The target was a putative pterin-4-alpha-carbinolamine dehydratase. Its binding site consisted of an exposed β-strand, the helix beside it and the adjoining loops.

Target sequence: MGLESKRCTPCEKGSPPLDEDGENNLLKQVPWEIDRNGTHKIRKQFTLGDFKEAMGFVNRVAELAEQEKHHPDIHISYRNVTIELSTHAVGGLSENDFILASKLDNMVKETGEPA

The starting design was a 70-residue minibinder: MAKVTEADEEYQEVFMQAIREMKRRHPGARMPAVKEPDGKLDVYLEAELQAEFLRISMKYLEEYEAAAAQ

Folding the sequences together gives this model.
Amino acid sequence: MGLESKRCTPCEKGSPPLDEDGENNLLKQVPWEIDRNGTHKIRKQFTLGDFKEAMGFVNRVAELAEQEKHHPDIHISYRNVTIELSTHAVGGLSENDFILASKLDNMVKETGEPA
Amino acid sequence: MAKVTEADEEYQEVFMQAIREMKRRHPGARMPAVKEPDGKLDVYLEAELQAEFLRISMKYLEEYEAAAAQ
Repeated sequence: MGLESKRCTPCEKGSPPLDEDGENNLLKQVPWEIDRNGTHKIRKQFTLGDFKEAMGFVNRVAELAEQEKHHPDIHISYRNVTIELSTHAVGGLSENDFILASKLDNMVKETGEPA
Repeated sequence: MAKVTEADEEYQEVFMQAIREMKRRHPGARMPAVKEPDGKLDVYLEAELQAEFLRISMKYLEEYEAAAAQ
């Protein structure tokens, strides 16, 4: 079963984050950038064709985050949108971060409508 | 450097209307938003208010699109 078909599930506060072997195994499937300085997080920048498309992408990301009850940080710089994921309840990365990232990657592929 | 087009500036303003509304509704919320000297909008959206922001931004976008179509 691929990550994109899973559902995010609540993490109990204080549960341990993934260790580096767990992170590395999931990165093979979802090869986002990983940042291990401080709280571990994964990150990907999406560049849209114009700002209207960037707004649309941000709205779709927010809808998915609500459906999964797991929310990224979103940084918008004109038509560049950077999505950053971590799991606050565990103080690092959880499988939910990679599930959401996989769903975001698939969302872009399925909605890549030509201009 | 690369310029923001007139159309993009209009859409950035729609987005800023939504940001101002959110800051009005939530005065203590951290929603950093700034327009850089080159005209590019820079915004950071934390998780807590994204759903409400989405609904407001879609409302303003819809109103803008309806007005532009006339």

The binder's second strand paired with the target through backbone hydrogen bonds from L41, V43 and L45 to target Y78, I76 and I74. Its first helix lay against target F51 and M55, and its second ran along target N59 to E66. Below, residues belong to the binder unless marked as the target's. All structures and changes in binding were computed, and none was confirmed by measurement.

## Design 1: A47P+E63A

A47, at the start of the second helix, touched target H71, while E63 had no lasting contact. Taken alone, this variant was predicted to bind about as tightly as the start, which remained the working design. P47 also reached target D73, with no evident benefit.

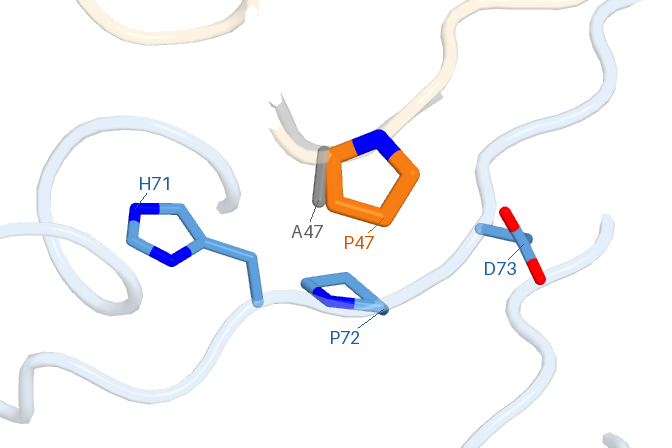
A47P beside target H71, P72 and D73, with the old side chain gray, the new one orange and target residues blue. In every panel, a dashed line is a polar contact in that particular model; only those that persist from model to model count as bonds in the text.

## Design 2: A47E+E65S

A47 rested on target H71, and E65 formed a salt bridge with target K52. Once both swaps were in place, the binder was expected to bind far more loosely. E47 still met target H71, but the bridge disappeared and Y11 left target M55. These losses or the new charge at 47 may have been responsible.

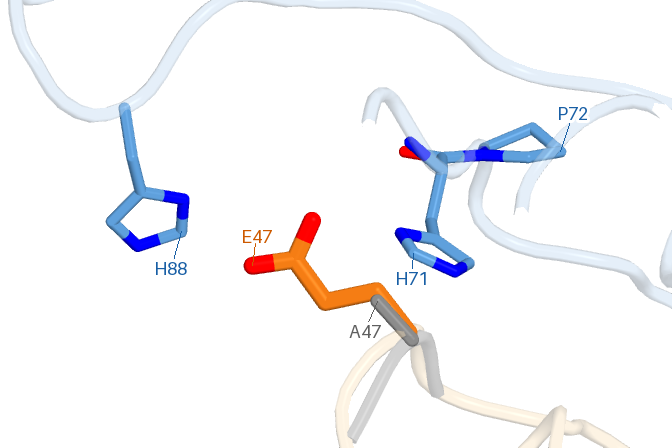
A47E near target H71, P72 and H88.

## Design 3: F15L+L41M+L45V+L54W

F15 touched target F51, M55 and I76, L41 and L45 paired with the target strand, and L54 met target N59, A62 and E63. Following the swaps, the modelled complex showed impaired binding. The binder sat differently, with W54 against target M55, V58 and I76, and positions 15, 41 and 45 disengaged. The large indole may have taken over the patch F15 had covered.

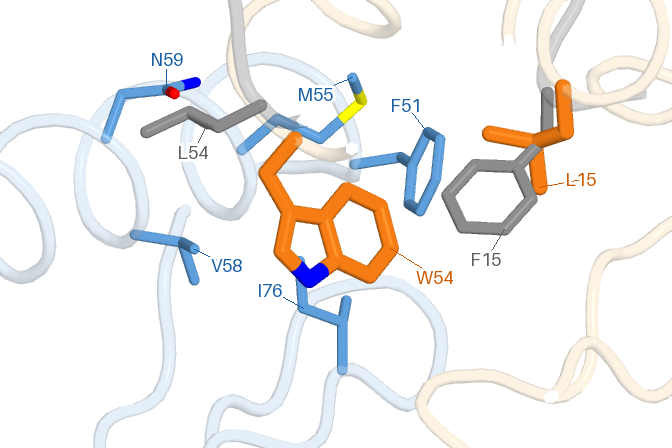
L54W and F15L with target F51, M55, V58, N59 and I76, the old binder laid onto the new pose.

## Design 4: D8M+V43F+L45V+L61I

D8, in the first helix, hydrogen-bonded to target Y78 and the backbone of target F51. V43 and L45 lay against target I76, and L61 grazed target M55. The variant was predicted to bind far less tightly than the working design. It could not be placed reliably, so the cause was uncertain, though methionine could not have made aspartate's side-chain hydrogen bonds.

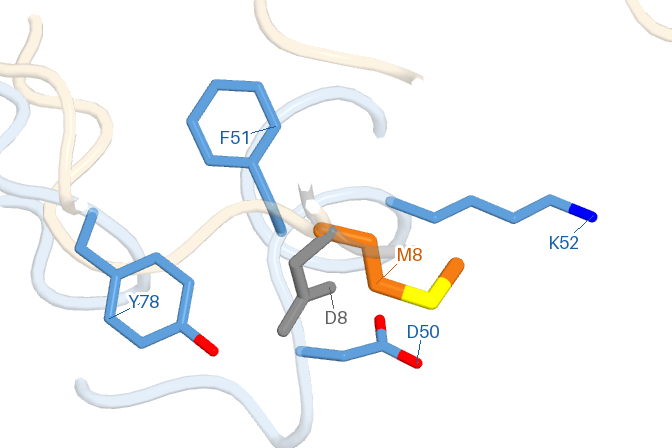
D8M laid onto the earlier pose, with target D50, F51, K52 and Y78.

## Design 5: K40R+Y44A

On the pairing strand, K40 touched target Y78, while Y44 hydrogen-bonded to target D73 and lay against target H75. With these swaps made, computed binding was far looser. No dependable structure emerged, but removing tyrosine's ring and hydroxyl seemed costlier than exchanging one positive residue for another.

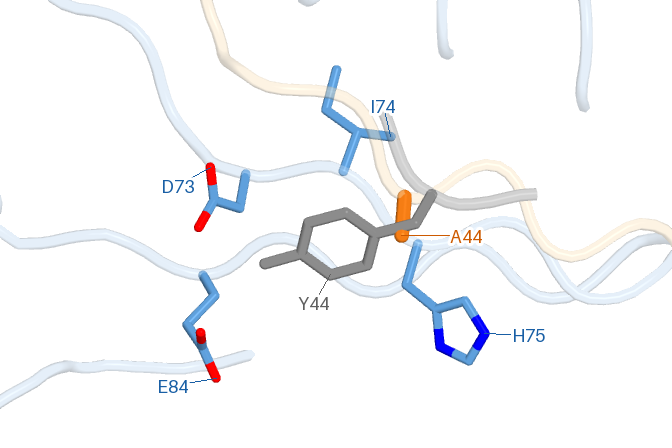
Y44A laid onto the earlier pose, with target D73, I74 and H75.

## Design 6: L41Q+A47F

L41 paired with target Y78, and A47 touched target H71. Following L41Q+A47F, predicted binding was severely impaired. The binder's position was uncertain, leaving no contacts to show whether polarity at 41 or bulk at 47 mattered more.

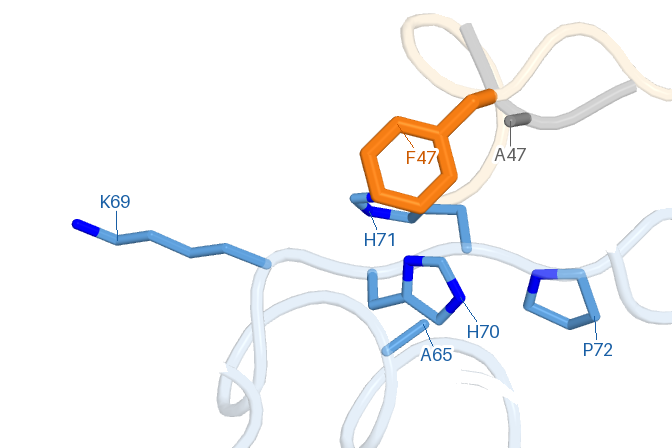
A47F laid onto the earlier pose, near target H70, H71 and P72.

## Design 7: V4T+D8E

V4, in the opening loop, touched target Y78, and D8 bonded to target F51 and Y78. Taken alone, this pair was expected to bind far less tightly than the working design. No arrangement was trustworthy. Glutamate kept the charge, but its extra carbon might have misaligned the hydrogen bonds, and V4T could also have contributed.

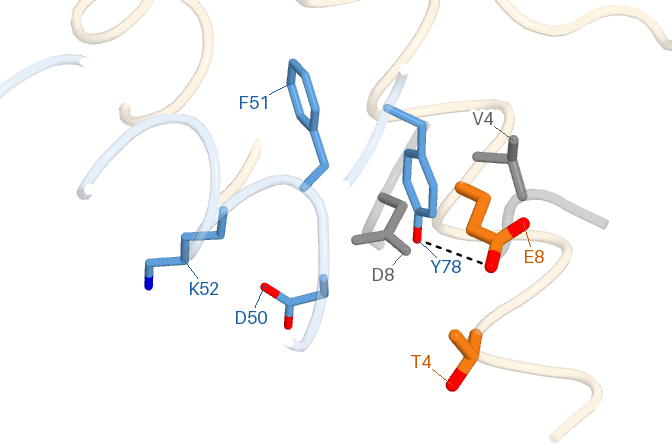
D8E and V4T with target D50, F51, K52 and Y78.

## Design 8: K40Y+Y44N

K40 met target Y78, and Y44 covered target D73 and H75. Once both were replaced, the modelled binder held far more loosely. Y40 touched target H75 and S77, while N44 scarcely reached target D73. The strand slipped by two residues, pairing L41 with target I76 and V43 with target I74, and D8 left target F51. The original side chains probably helped set the strand's register.

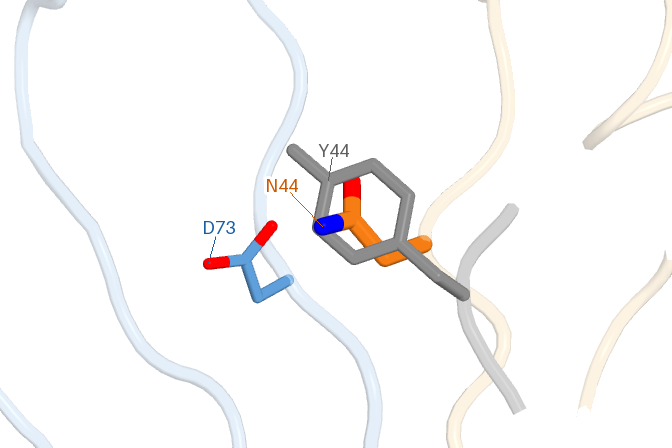
Y44N with target D73, the old binder laid onto the new pose.

## Design 9: L45Y+E65F

L45 paired with target I74 and touched target I76, while E65 bridged to target K52. Following these swaps, computed binding fell steeply. The complex had no reliable geometry, but tyrosine may have crowded the strand junction, and phenylalanine could not form a salt bridge.

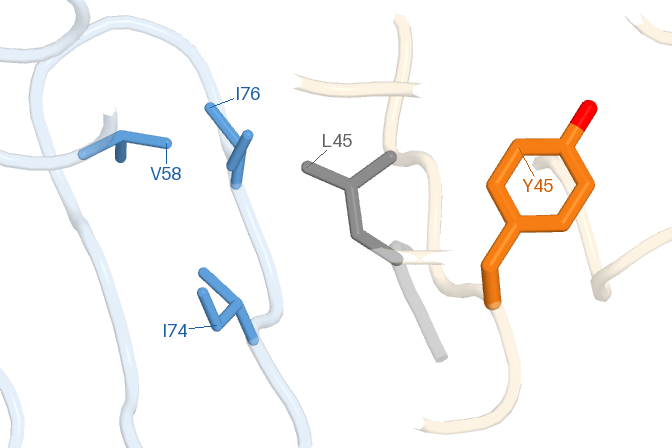
L45Y with target V58, I74 and I76.

## Design 10: Y44E+L45F+L54I+E65R

Y44 and L45 held the target strand, L54 lay on the target helix, and E65 paired with target K52. This variant was predicted to bind far less tightly than the working design. Its placement was unresolved. Repulsion was one plausible cause, since the old pose would have put E44 near target D73 and R65 near target K52.

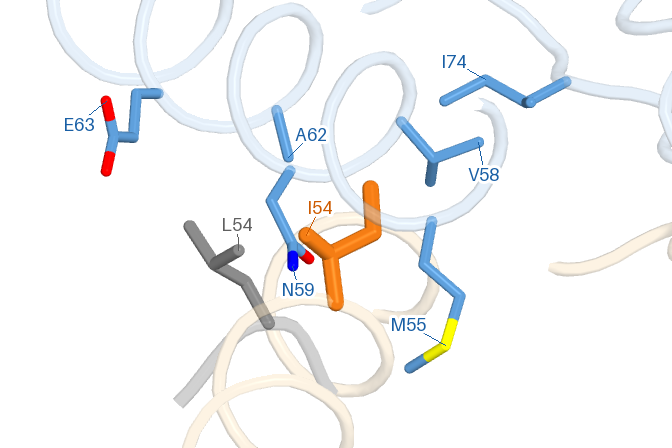
L54I laid onto the earlier pose, with target V58, N59, A62 and E63.

## Design 11: Q50L+M58K

In the second helix, Q50 hydrogen-bonded to the backbone of target P72 and touched target I74, while M58 only brushed target N59. With both swaps in place, the binder was predicted to bind far more tightly, and it became the working design.

L50 nestled among target A62, H71, P72 and I74, and K58 formed a salt bridge with target E63. V14 replaced Y11 against target M55, and E65 lost its bridge. Burying leucine in a largely nonpolar hollow plausibly outweighed the lost hydrogen bond, although neither swap was tested alone.

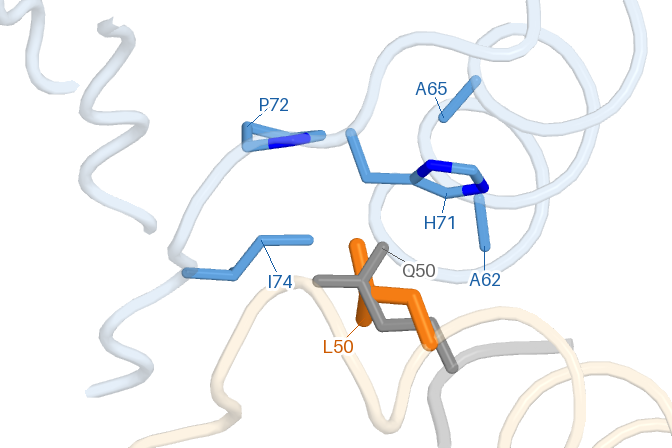
Q50L among target A62, A65, H71, P72 and I74.

## Design 12: A2P+K3E+K35V+A47P

A2 and K35 had no lasting target contact, K3 grazed target Y78, and A47 now lay along target H71 to D73. Following the swaps, the modelled complex showed improved binding, and all four were carried forward.

E3 lay against target Y78 and bonded to it through its own backbone, while P47 covered the same loop as A47. E65 regained its salt bridge as K58 lost its own. The new grip on target Y78, or stiffening by proline, may have helped, though A47P had brought no gain in design 1.

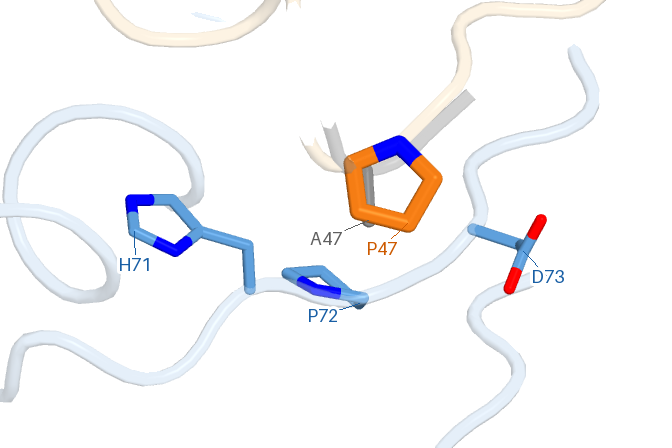
A47P against target H71, P72 and D73.

## Design 13: E52D+E62R

Neither E52 nor E62, both in the second helix, made steady contact with the target. The variant was expected to bind more tightly than the working design, and replaced it. The new side chains also stayed off the target, but F53 now touched target V58. The helix may have settled differently, as no direct contact explained the gain.

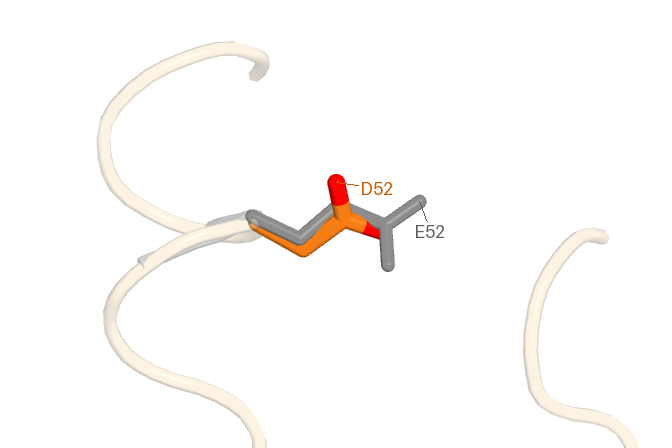
E52D, with no target residue close enough to draw.

## Design 14: V4P+E6Q+E9K+L50Q

V4 touched target Y78, E6 and E9 lay outside the interface, and L50 met target H71, P72 and I74. Once these were swapped, predicted binding was far looser. Q50 recovered its bond to target P72, but P47 left that residue, Y44 left target H75, and E3 lost its bond to target Y78. This supported a preference for leucine at 50 without isolating it.

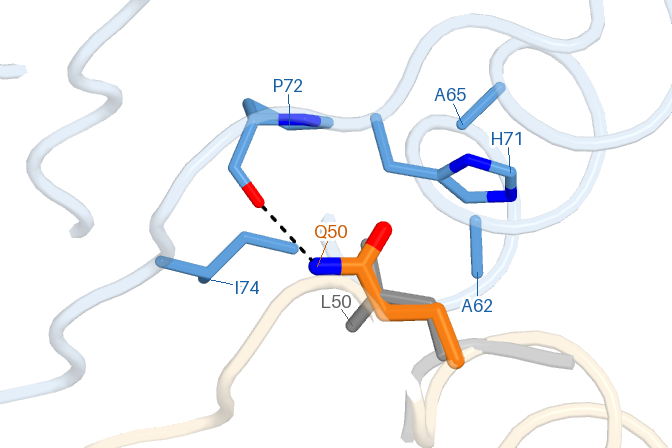
L50Q among target A62, A65, H71, P72 and I74.

## Design 15: E3M+V43F

E3 bonded to target Y78, and V43 both paired with and leaned on target I76. Following E3M+V43F, computed binding was greatly impaired. M3 hardly reached target Y78. F43 kept the pairing and added target M55, but V14, F15 and F53 lost contacts with target M55, I76 and V58, respectively. The ring probably pushed its neighbours aside.

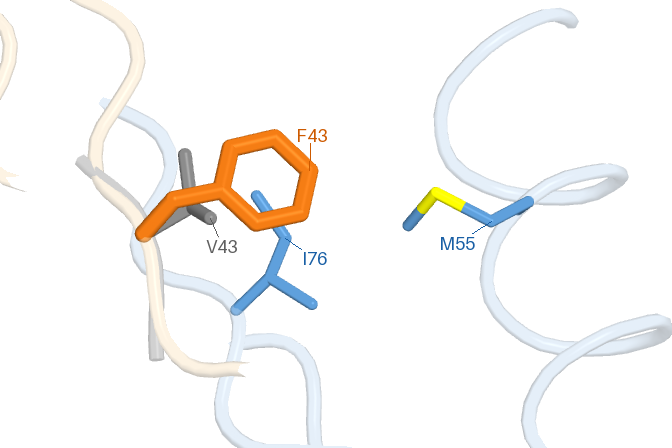
V43F with target M55 and I76.

## Design 16: V14T+R30E

V14, in the first helix, touched target M55, while loop residue R30 had no regular partner on the target. Taken alone, this variant was predicted to bind less tightly than the working design. T14 only skimmed target M55, and F53 left target V58. A hydroxyl in place of a methyl likely suited the methionine poorly, though the charge reversal could have acted indirectly.

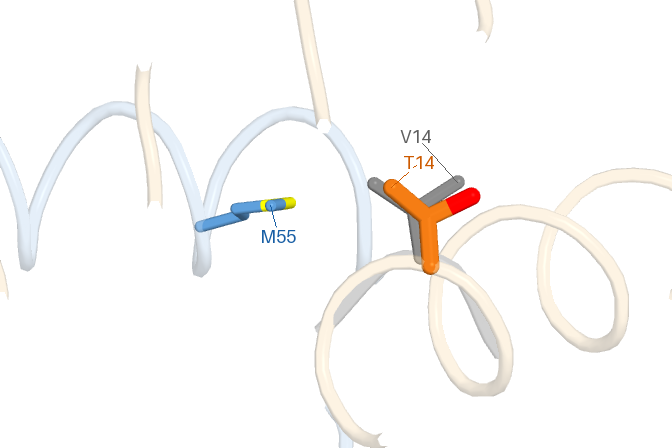
V14T beside target M55.

## Design 17: E3V+V43Y

E3 held target Y78, and V43 sat against target I76. With both replaced, the binder was expected to bind far more loosely. V3 made only glancing contact with target Y78. Y43 kept its backbone bond, but neither its side chain nor L45's rested on target I76. As in design 15, an aromatic ring seemed too large, but position 3 had changed both times.

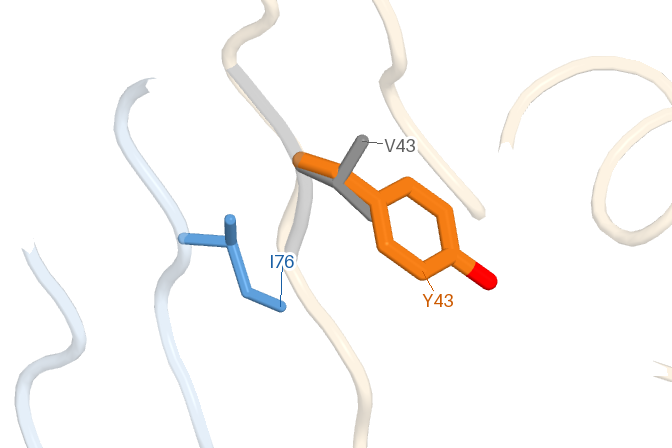
V43Y beside target I76.

## Design 18: V4P+V43A

V4 touched target Y78, and V43 touched target I76. Following these swaps, modelled binding was essentially unchanged, and the working design stayed. Both new residues kept those contacts, and L41 reached target I76, while E3 lost its hydrogen bond. Position 43 apparently tolerated shrinking, perhaps because L41 compensated.

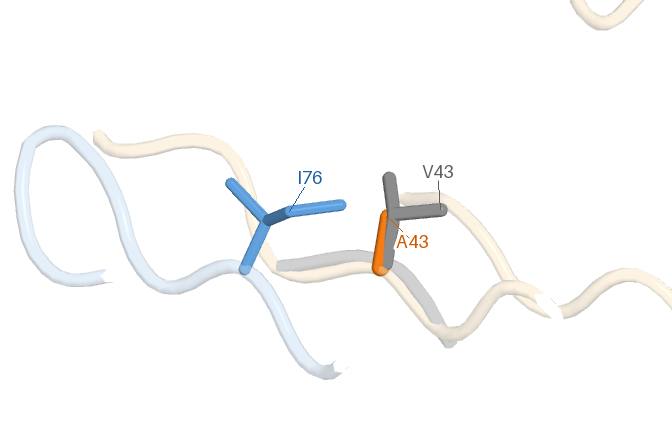
V43A beside target I76.

## Design 19: V4P+E46P

V4 lay on target Y78, and loop residue E46 brushed target P72 and D73. The variant was predicted to bind about as tightly as the working design, and was not kept. Each proline made its predecessor's contacts. L41 again gained target I76 as E3 lost its bond, suggesting that this trade came from the shared V4P.

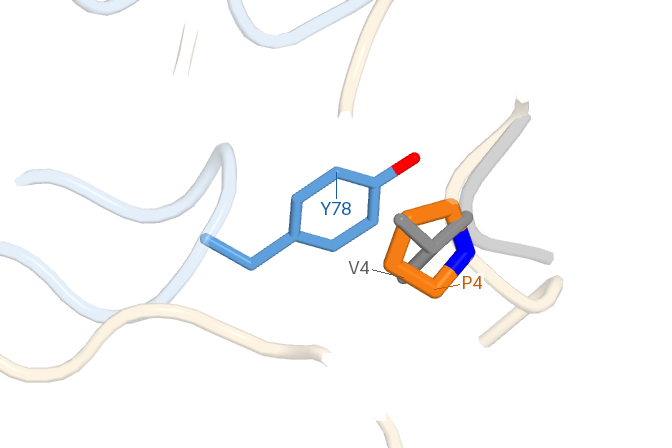
V4P beside target Y78.

## What the target favored

The best was design 13, which carried A2P+K3E+K35V+A47P+Q50L+E52D+M58K+E62R. It was predicted to bind far more tightly than the start, with a confidently modelled interface.

Final sequence: MPEVTEADEEYQEVFMQAIREMKRRHPGARMPAVVEPDGKLDVYLEPELLADFLRISKKYLREYEAAAAQ

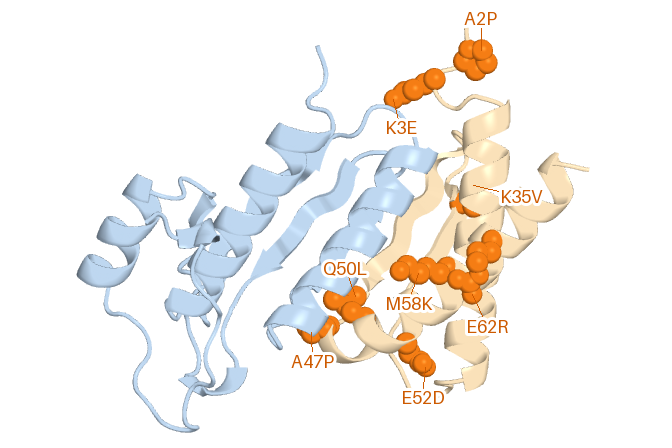
The final complex, with the target pale blue, the binder pale orange and side chains that differ from the start as orange spheres.

The predictions favored a binder strand paired through positions 41, 43 and 45 with target Y78, I76 and I74. The best designs had a small nonpolar residue at 43, leucine at 45, and tyrosine at 44 over target D73 and H75. At one end, a short aspartate at 8 bonded to target F51 and Y78, with positions 3 and 4 also against that tyrosine. At the other, alanine or proline at 47 and leucine at 50 fitted the loop around target H71 and P72. Nonpolar V14, F15, F53, L54 and L61 covered the target helix, where S57 hydrogen-bonded to target N59.

Because swaps came in groups, each preference remained an inference. Salt bridges came and went as predicted binding improved, so they appeared secondary to close nonpolar fit. The predictions disfavored variants with aromatic bulk at 43, 45, 47 or 54, polar residues at 14 or 50, or replacements for D8 or Y44.